# Nanobody variants against peptidyl-prolyl cis-trans isomerase C

A phenylalanine set in a loop, right beside a lysine, is the landmark of this site on peptidyl-prolyl cis-trans isomerase C. The binder is a nanobody of 116 residues. Every structure and every effect on binding described here is a computational prediction, not a measurement.

Target sequence: MFKTAAAVHILVKHKEQAEDIIKQLNNGANFGALAKRYSSCPSAKKGGDLGEFKRGQMVPQFDKVAFSGELLVPHLVKTKFGWHVVKVLYRT

Starting nanobody: EVQLVESGGGLVQPGRSLTLSCAASGFTFSDFEMGWYRQAPGKQRELVAAILDDDPEYADSVKGRFTISRDNAKNSIYLQMNSLRPEDTALYYCAAIDASTYRIYWGQGTQVTVSS

This is the structural model for those sequences.
Amino acid sequence: MFKTAAAVHILVKHKEQAEDIIKQLNNGANFGALAKRYSSCPSAKKGGDLGEFKRGQMVPQFDKVAFSGELLVPHLVKTKFGWHVVKVLYRT
Amino acid sequence: EVQLVESGGGLVQPGRSLTLSCAASGFTFSDFEMGWYRQAPGKQRELVAAILDDDPEYADSVKGRFTISRDNAKNSIYLQMNSLRPEDTALYYCAAIDASTYRIYWGQGTQVTVSS
């Protein structure tokens, strides 16, 4: 059972913005550059980096993706803060 | 250190009311989303109600019956639970979510049991 994960994310207000970002990522766009350009989260200046976190440490929607989602692909996640495009970098 | 202390749980009859309280410390209270989650035996923990600033949000199953409120002066949130049903039986957790990192902090929980 993995206990630790790392992820990057991009936070936008509207679902359509998040879906467009995912299309750009699937076409080879740089995640960090899109985060700096579009994300409303303070992590935007660090390319969307959320750092490393333990299982259960993040809000449930992130935790589920971080520990059960496919690595290195964009995932669409809704929280009350908006729409997140989340990419899980690794698990340990 | 983030600390969340729930109180107000108990055994109540169906149709009755109960108020839960959560006292928070160790962080800038107004900067966090606060909420109530619950977990019934054999089920996953689920959102009941959350509040960011003065903007509450509710699970569909509790809309119209439960009211979340926030008192920034007392670093506290409350859950007014009216018209309680047996399916509301659960361990209720206070939660605090850091809006900048999306990390969630949990209290120890307070048991609510709705039974005849």
């Amino acid at each position: 059972m993995f206990k630790t994960a790392a992820a990057v994310h991009i936070l936008v207000k509207h679902k359509e913005q998040a879906e467009d970002i995912i299309k750009q990522l699937n076409n080879g766009a740089n995640f960090g550059a899109l985060a700096k350009r579009y994300s409303s989260c303070p992590s935007a200046k660090k390319g969307g980096d959320l750092g490393e976190f333990k299982r259960g440490q993040m809000v449930p929607q992130f935790d589920k993706v971080a520990f059960s989602g496919e690595l290195l692909v964009p995932h669409l996640v809704k929280t009350k803060f908006g729409w997140h495009v989340v990419k899980v970098l690794y698990r340990t | 250190e983030v600390q969340l202390v729930e109180s107000g749980g108990g055994l109540v009859q169906p149709g009755r009311s109960l108020t839960l309280s959560c006292a928070a410390s160790g962080f800038t209270f107004s900067d966090f989303e606060m909420g109530w989650y619950r977990q019934a035996p054999g089920k996953q923990r689920e959102l009941v109600a959350a509040i960011l600033d003065d903007d509450p949000e509710y699970a569909d199953s509790v809309k119209g019956r439960f009211t979340i409120s926030r008192d920034n002066a007392k670093n506290s949130i409350y859950l007014q639970m009216n018209s309680l049903r047996p399916e509301d039986t659960a361990l209720y957790y206070c939660a605090a979510i850091d809006a900048s990192t999306y990390r969630i902090y949990w209290g120890q929980g307070t048991q609510v049991t709705v039974s005849s």

Numbering runs sequentially along each chain, with no antibody scheme, which makes that pair the target's F81 and K80. Substitutions are always in the binder. Each variant is made from, and compared with, the current lead, meaning the best design so far.

1. L52→Q in CDR2 comes with R103→Q in CDR3. The starting design has no reliable placement on the target, so the old contacts are unknown. In predicted affinity, the variant comes out behind the start. It cannot be placed reliably either, which leaves the loss unexplained.

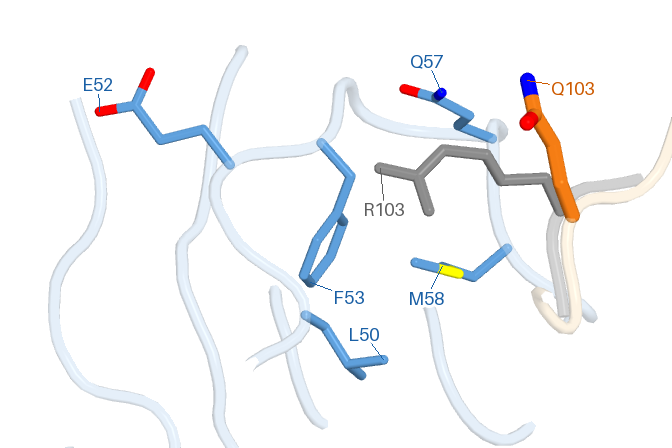
R103→Q near target L50, E52 and M58, with the old side chain gray, the new one orange and target residues blue. Throughout, dashed lines are the polar contacts of just the one model drawn; only those that persist from model to model count as bonds in the text.

2. E33→Y trades an acid for an aromatic ring in CDR1, and I104→R puts a charge into CDR3. Neither old residue has a known partner. Compared with the start, the pair is predicted to reduce affinity. The complex remains too uncertain to say why.

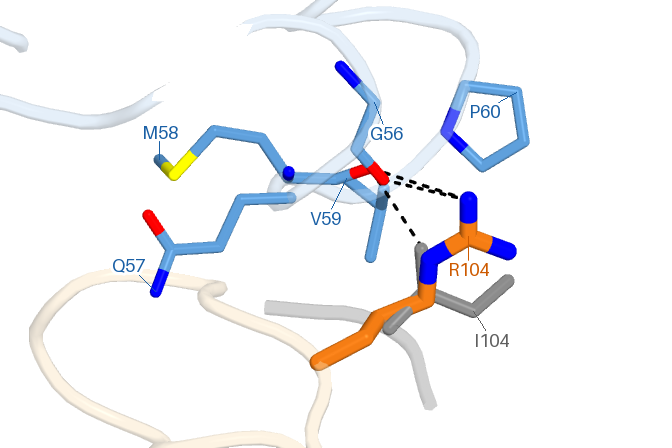
I104→R beside the target stretch from G56 to P60.

3. D31→P replaces a CDR1 aspartate, whose contacts are unknown, with a residue that restricts the backbone. The computed verdict is an impaired binder. No trustworthy arrangement emerges to explain it, and the start remains the current lead.

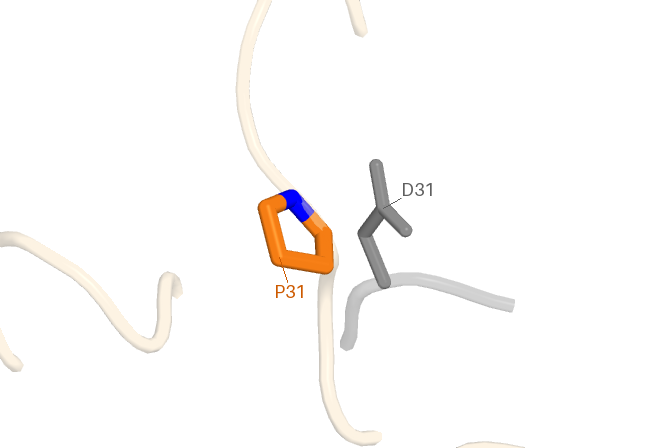
D31→P, with no target residue close enough to be drawn.

4. Y102→M exchanges a CDR3 tyrosine, also without assignable contacts, for a flexible nonpolar chain. The expected effect is that binding gets much stronger. The nanobody now takes a definite position, with M102 nestled among target H9, F62, F81 and H84 and its backbone hydrogen-bonded to that of target V59. Methionine can probably bend into a pocket that a rigid, bulky ring fits poorly. This variant becomes the current lead.

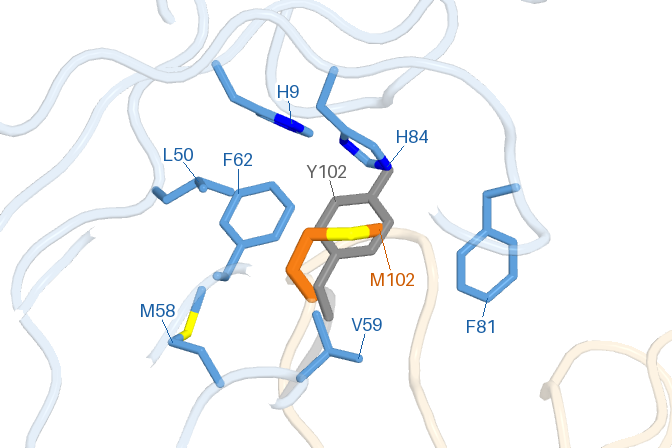
Y102→M among target H9, V59, F62, F81 and H84.

5. I97→F enlarges a CDR3 residue resting on target V59 and F81, while M102→A shortens the side chain in the pocket. Modelled with the target, the variant appears to be a much weaker binder than the current lead. Its position is no longer defined. An emptied pocket is a plausible cause, though crowding by F97 could also contribute.

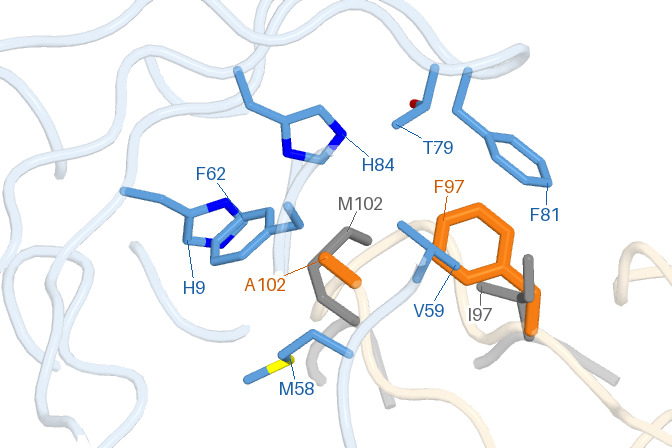
M102→A and I97→F with target H9, V59, F62, F81 and H84.

6. L52→P alters a leucine lying against target K80 and F81, and I97→L reshapes the contact with target V59 and F81. Predicted affinity falls far behind that of the current lead, and no dependable complex forms in the model. Proline may distort CDR2, or leucine's branching may fit poorly at 97; the pair cannot separate these.

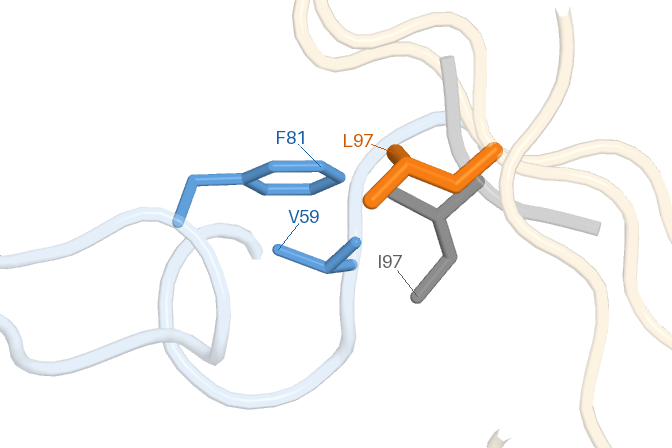
I97→L beside target V59 and F81.

7. M102→V alone puts a short, branched side chain where methionine meets target H9, F62, F81 and H84. It is predicted to reduce affinity sharply, and the binder's placement becomes uncertain. Nonpolar character is apparently insufficient here without methionine's reach and flexibility.

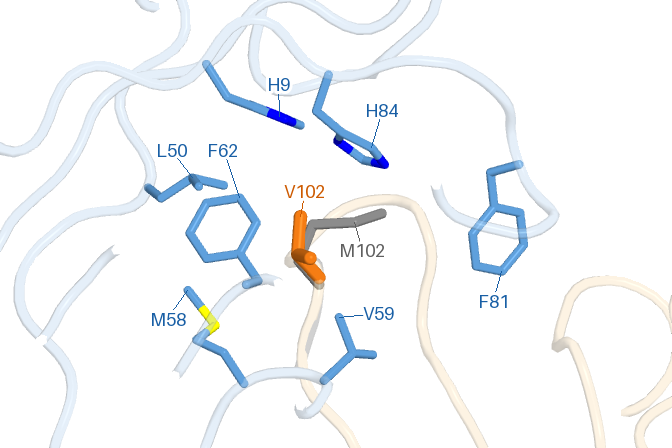
M102→V with target H9, L50, F62, F81 and H84.

8. D54→G removes a CDR2 side chain with no consistent target partner. I104→L changes a residue that lies on target M58 and V59 and pairs its backbone with target Q57. The prediction is a badly impaired binder, without a settled position. Glycine may loosen CDR2, or isoleucine's branch near the backbone may help hold the extended shape that the pairing needs.

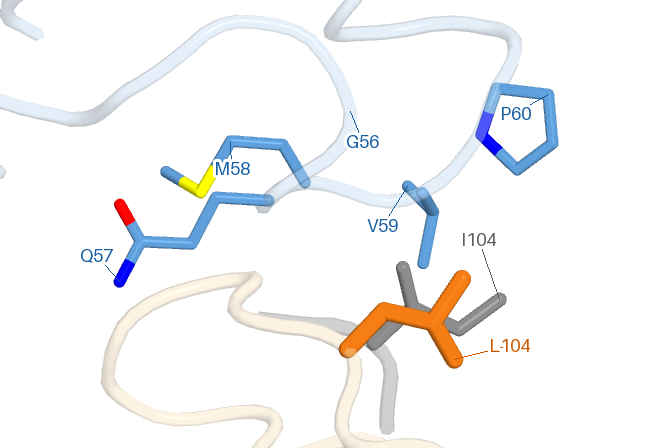
I104→L along target Q57, M58 and V59.

9. L52→E and I97→T make two nonpolar residues polar, the first in contact with target K80 and F81, the second with target V59 and F81. Binding is expected to get much weaker. E52 only grazes F81, and T97 keeps F81 but loses V59. Binder E33 gains a salt bridge to K80, while binder D55 loses both its salt bridge and its backbone hydrogen bond to that lysine. The new charge pair seemingly cannot repay those bonds and the lost nonpolar cover.

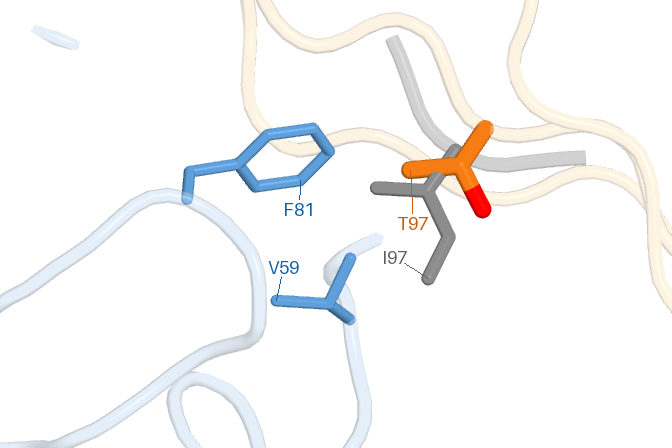
I97→T next to target V59 and F81.

10. E57→Y replaces a CDR2 glutamate that forms a salt bridge with target K80, and A99→R replaces a CDR3 alanine touching target F81. In the model, this variant looks like a much weaker binder, and its orientation is unresolved. Tyrosine cannot supply the negative charge, and arginine may be too large beside F81, so either could be responsible.

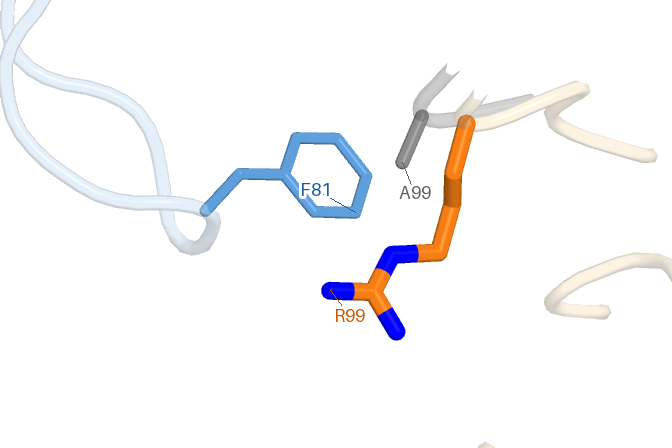
A99→R beside target F81.

11. M102→S puts a small polar group in place of the pocket methionine, and I104→L again changes the residue along target Q57, M58 and V59. Computed affinity comes out far behind the current lead. No contacts can be read with confidence. Serine probably leaves the pocket unfilled, and the share due to L104 is unknown.

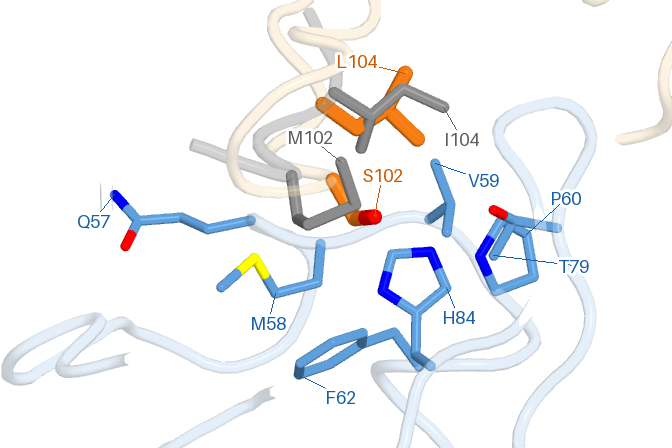
M102→S and I104→L with target Q57, M58, V59, F62 and H84.

12. E57→D shortens the acid paired with target K80, and I97→V trims the side chain on target V59 and F81. Together they are predicted to enhance affinity. D57 keeps the salt bridge and also rests against K80, while V97 retains both nonpolar partners. Slightly smaller residues of the same chemistry may let the surfaces fit more closely, though neither can be credited alone. Both are carried forward in the current lead.

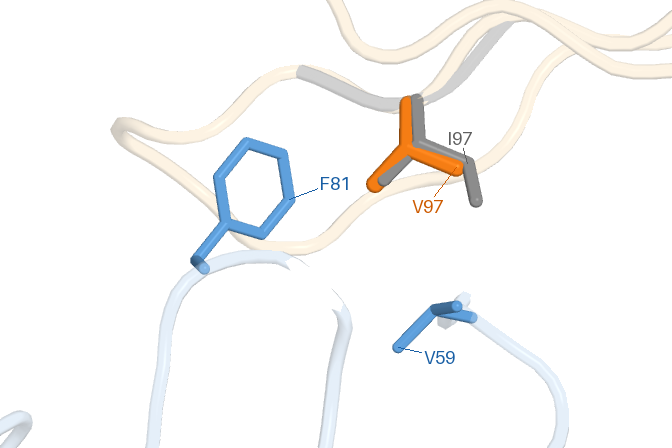
I97→V against target V59 and F81.

13. E33→G deletes a side chain lying on target K80 and F81. R103→K replaces an arginine that touches target M58 and hydrogen-bonds to the backbone of target L50 and E52. The modelled verdict is an impaired binder. G33 hardly reaches F81, and K103 contacts target Q57 and M58 without the hydrogen bonds. Lysine keeps the charge but lacks arginine's broad array of donors, which may matter alongside the lost packing at 33.

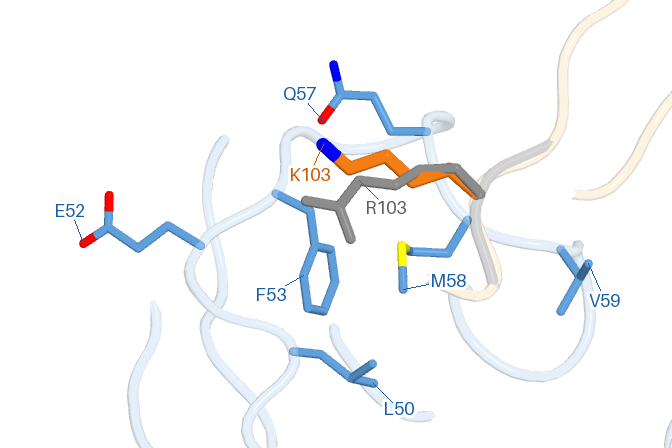
R103→K near target L50, E52, Q57 and M58.

14. D55→G removes the CDR2 aspartate that holds target K80 by a salt bridge and a backbone hydrogen bond, and S100→L enlarges a CDR3 serine touching target P42. The predicted effect is much weaker binding. The nanobody shifts: G55 has no lasting contact, L100 lies on target F81, binder L52 leaves K80 and F81, and binder E33 leaves F81. New hydrogen bonds link binder S30 and E33 to K80, and binder A99 to target T79, but they apparently fail to replace the original grip on this loop.

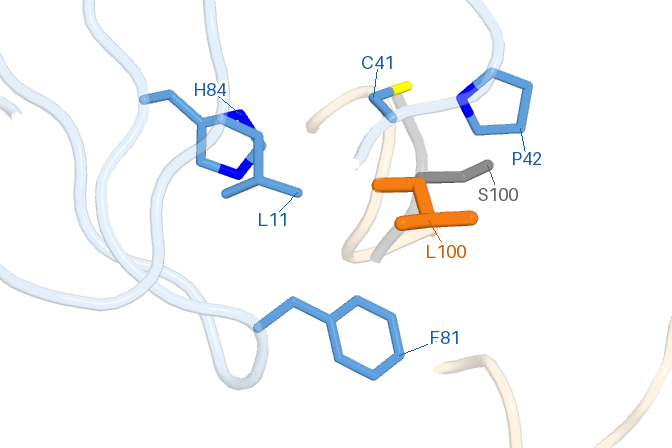
S100→L with target C41, P42, F81 and H84, the old binder laid onto the new pose.

15. M102→V now enters the lead carrying D57 and V97, where methionine still contacts target H9, F62, F81 and H84. The modelled variant appears to bind far more weakly. This time the contacts are readable: V102 keeps the backbone bond to target V59, still touches F62 and H84, and adds target L50, but loses H9 and F81. This supports the inference that valine is too short to span the pocket.

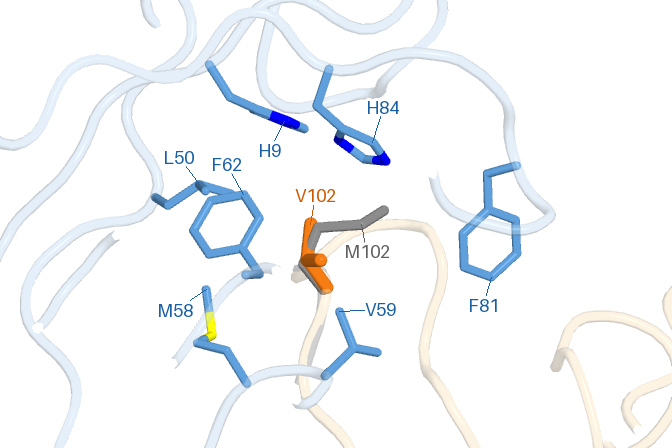
M102→V among target H9, L50, V59, F62, F81 and H84.

16. D31→P changes a CDR1 residue with no regular target contact, and A99→P changes the alanine on target F81. Predicted affinity comes out far ahead of the current lead. P99 sits against F81, while P31 just brushes it. The prolines may stiffen their loops in a shape suited to that ring. D31→P alone was unfavorable in the starting design, but that different background cannot settle its role here. Both substitutions join the current lead.

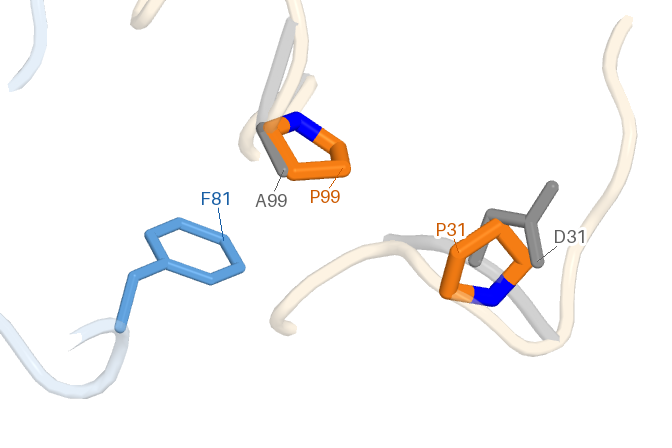
A99→P and D31→P with target F81.

17. L52→Y puts a ring where leucine meets target K80 and F81, and D57→E lengthens the acid bridging to K80. The pair is predicted to reduce affinity greatly. Y52 keeps both partners, but E57 scarcely contacts K80 and the salt bridge is gone. Since glutamate made that bridge in an earlier lead, the bulkier tyrosine may be disturbing the geometry around the lysine.

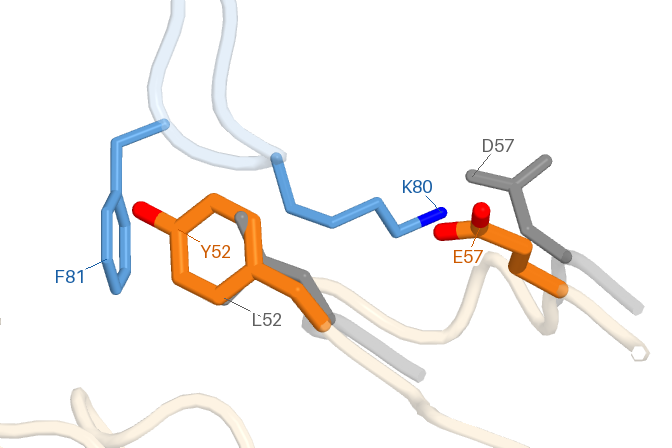
L52→Y and D57→E beside target K80 and F81.

18. P31→D restores aspartate where proline skims target F81, and I104→Y enlarges the residue along target Q57, M58 and V59. The computed verdict is a severely impaired binder. D31 still skims F81. Y104 keeps the backbone bond and the packing and extends to target P60, which the binder's framework residue Y37 no longer touches. The new tyrosine may displace Y37, and CDR1 may also miss proline's stiffness.

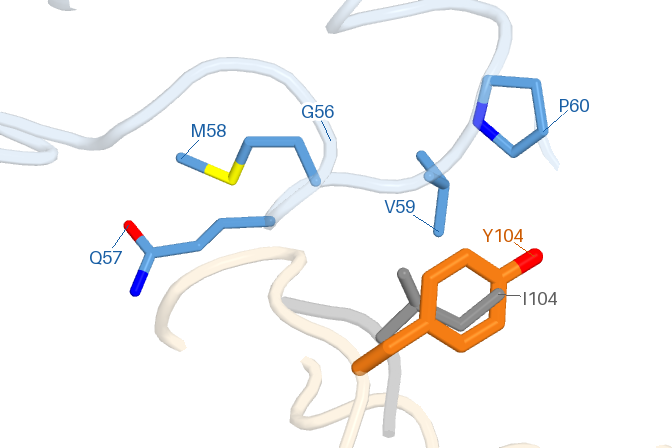
I104→Y along target Q57, M58, V59 and P60.

The best design overall is variant 16, which carries D31→P, E57→D, I97→V, A99→P and Y102→M. Its interface is modelled with confidence, and it is predicted to bind far better than the start.

Final nanobody: EVQLVESGGGLVQPGRSLTLSCAASGFTFSPFEMGWYRQAPGKQRELVAAILDDDPDYADSVKGRFTISRDNAKNSIYLQMNSLRPEDTALYYCAAVDPSTMRIYWGQGTQVTVSS

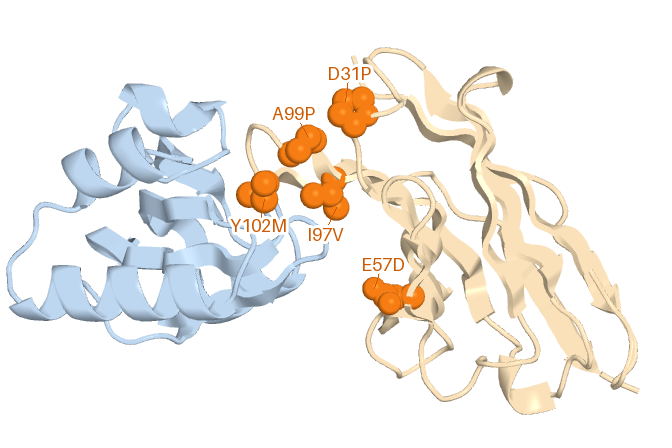
The whole final complex, with the target pale blue, the binder pale orange and side chains that differ from the start as orange spheres.

The predictions most clearly favor a long, flexible, nonpolar side chain at binder position 102, reaching target H9, F62, F81 and H84. Methionine far outperforms tyrosine and valine in single substitutions. Around it, CDR3 pairs its backbone with target Q57 and V59, R103 hydrogen-bonds to the backbone of target E52, and I104 covers target M58 and V59 while leaving target P60 to binder Y37.

The other preferences come from paired substitutions and are less certain position by position. Around target F81, the models favor compact nonpolar binder residues, namely L52, V97 and P99, with E33 alongside and P31 at the edge. For target K80 they favor the short acids D55 and D57, and next to target P42 the small S100. They argue against shortening residue 102, making 52 and 97 polar, stripping the acids that hold K80, or adding bulk at 52, 97, 99, 100 or 104.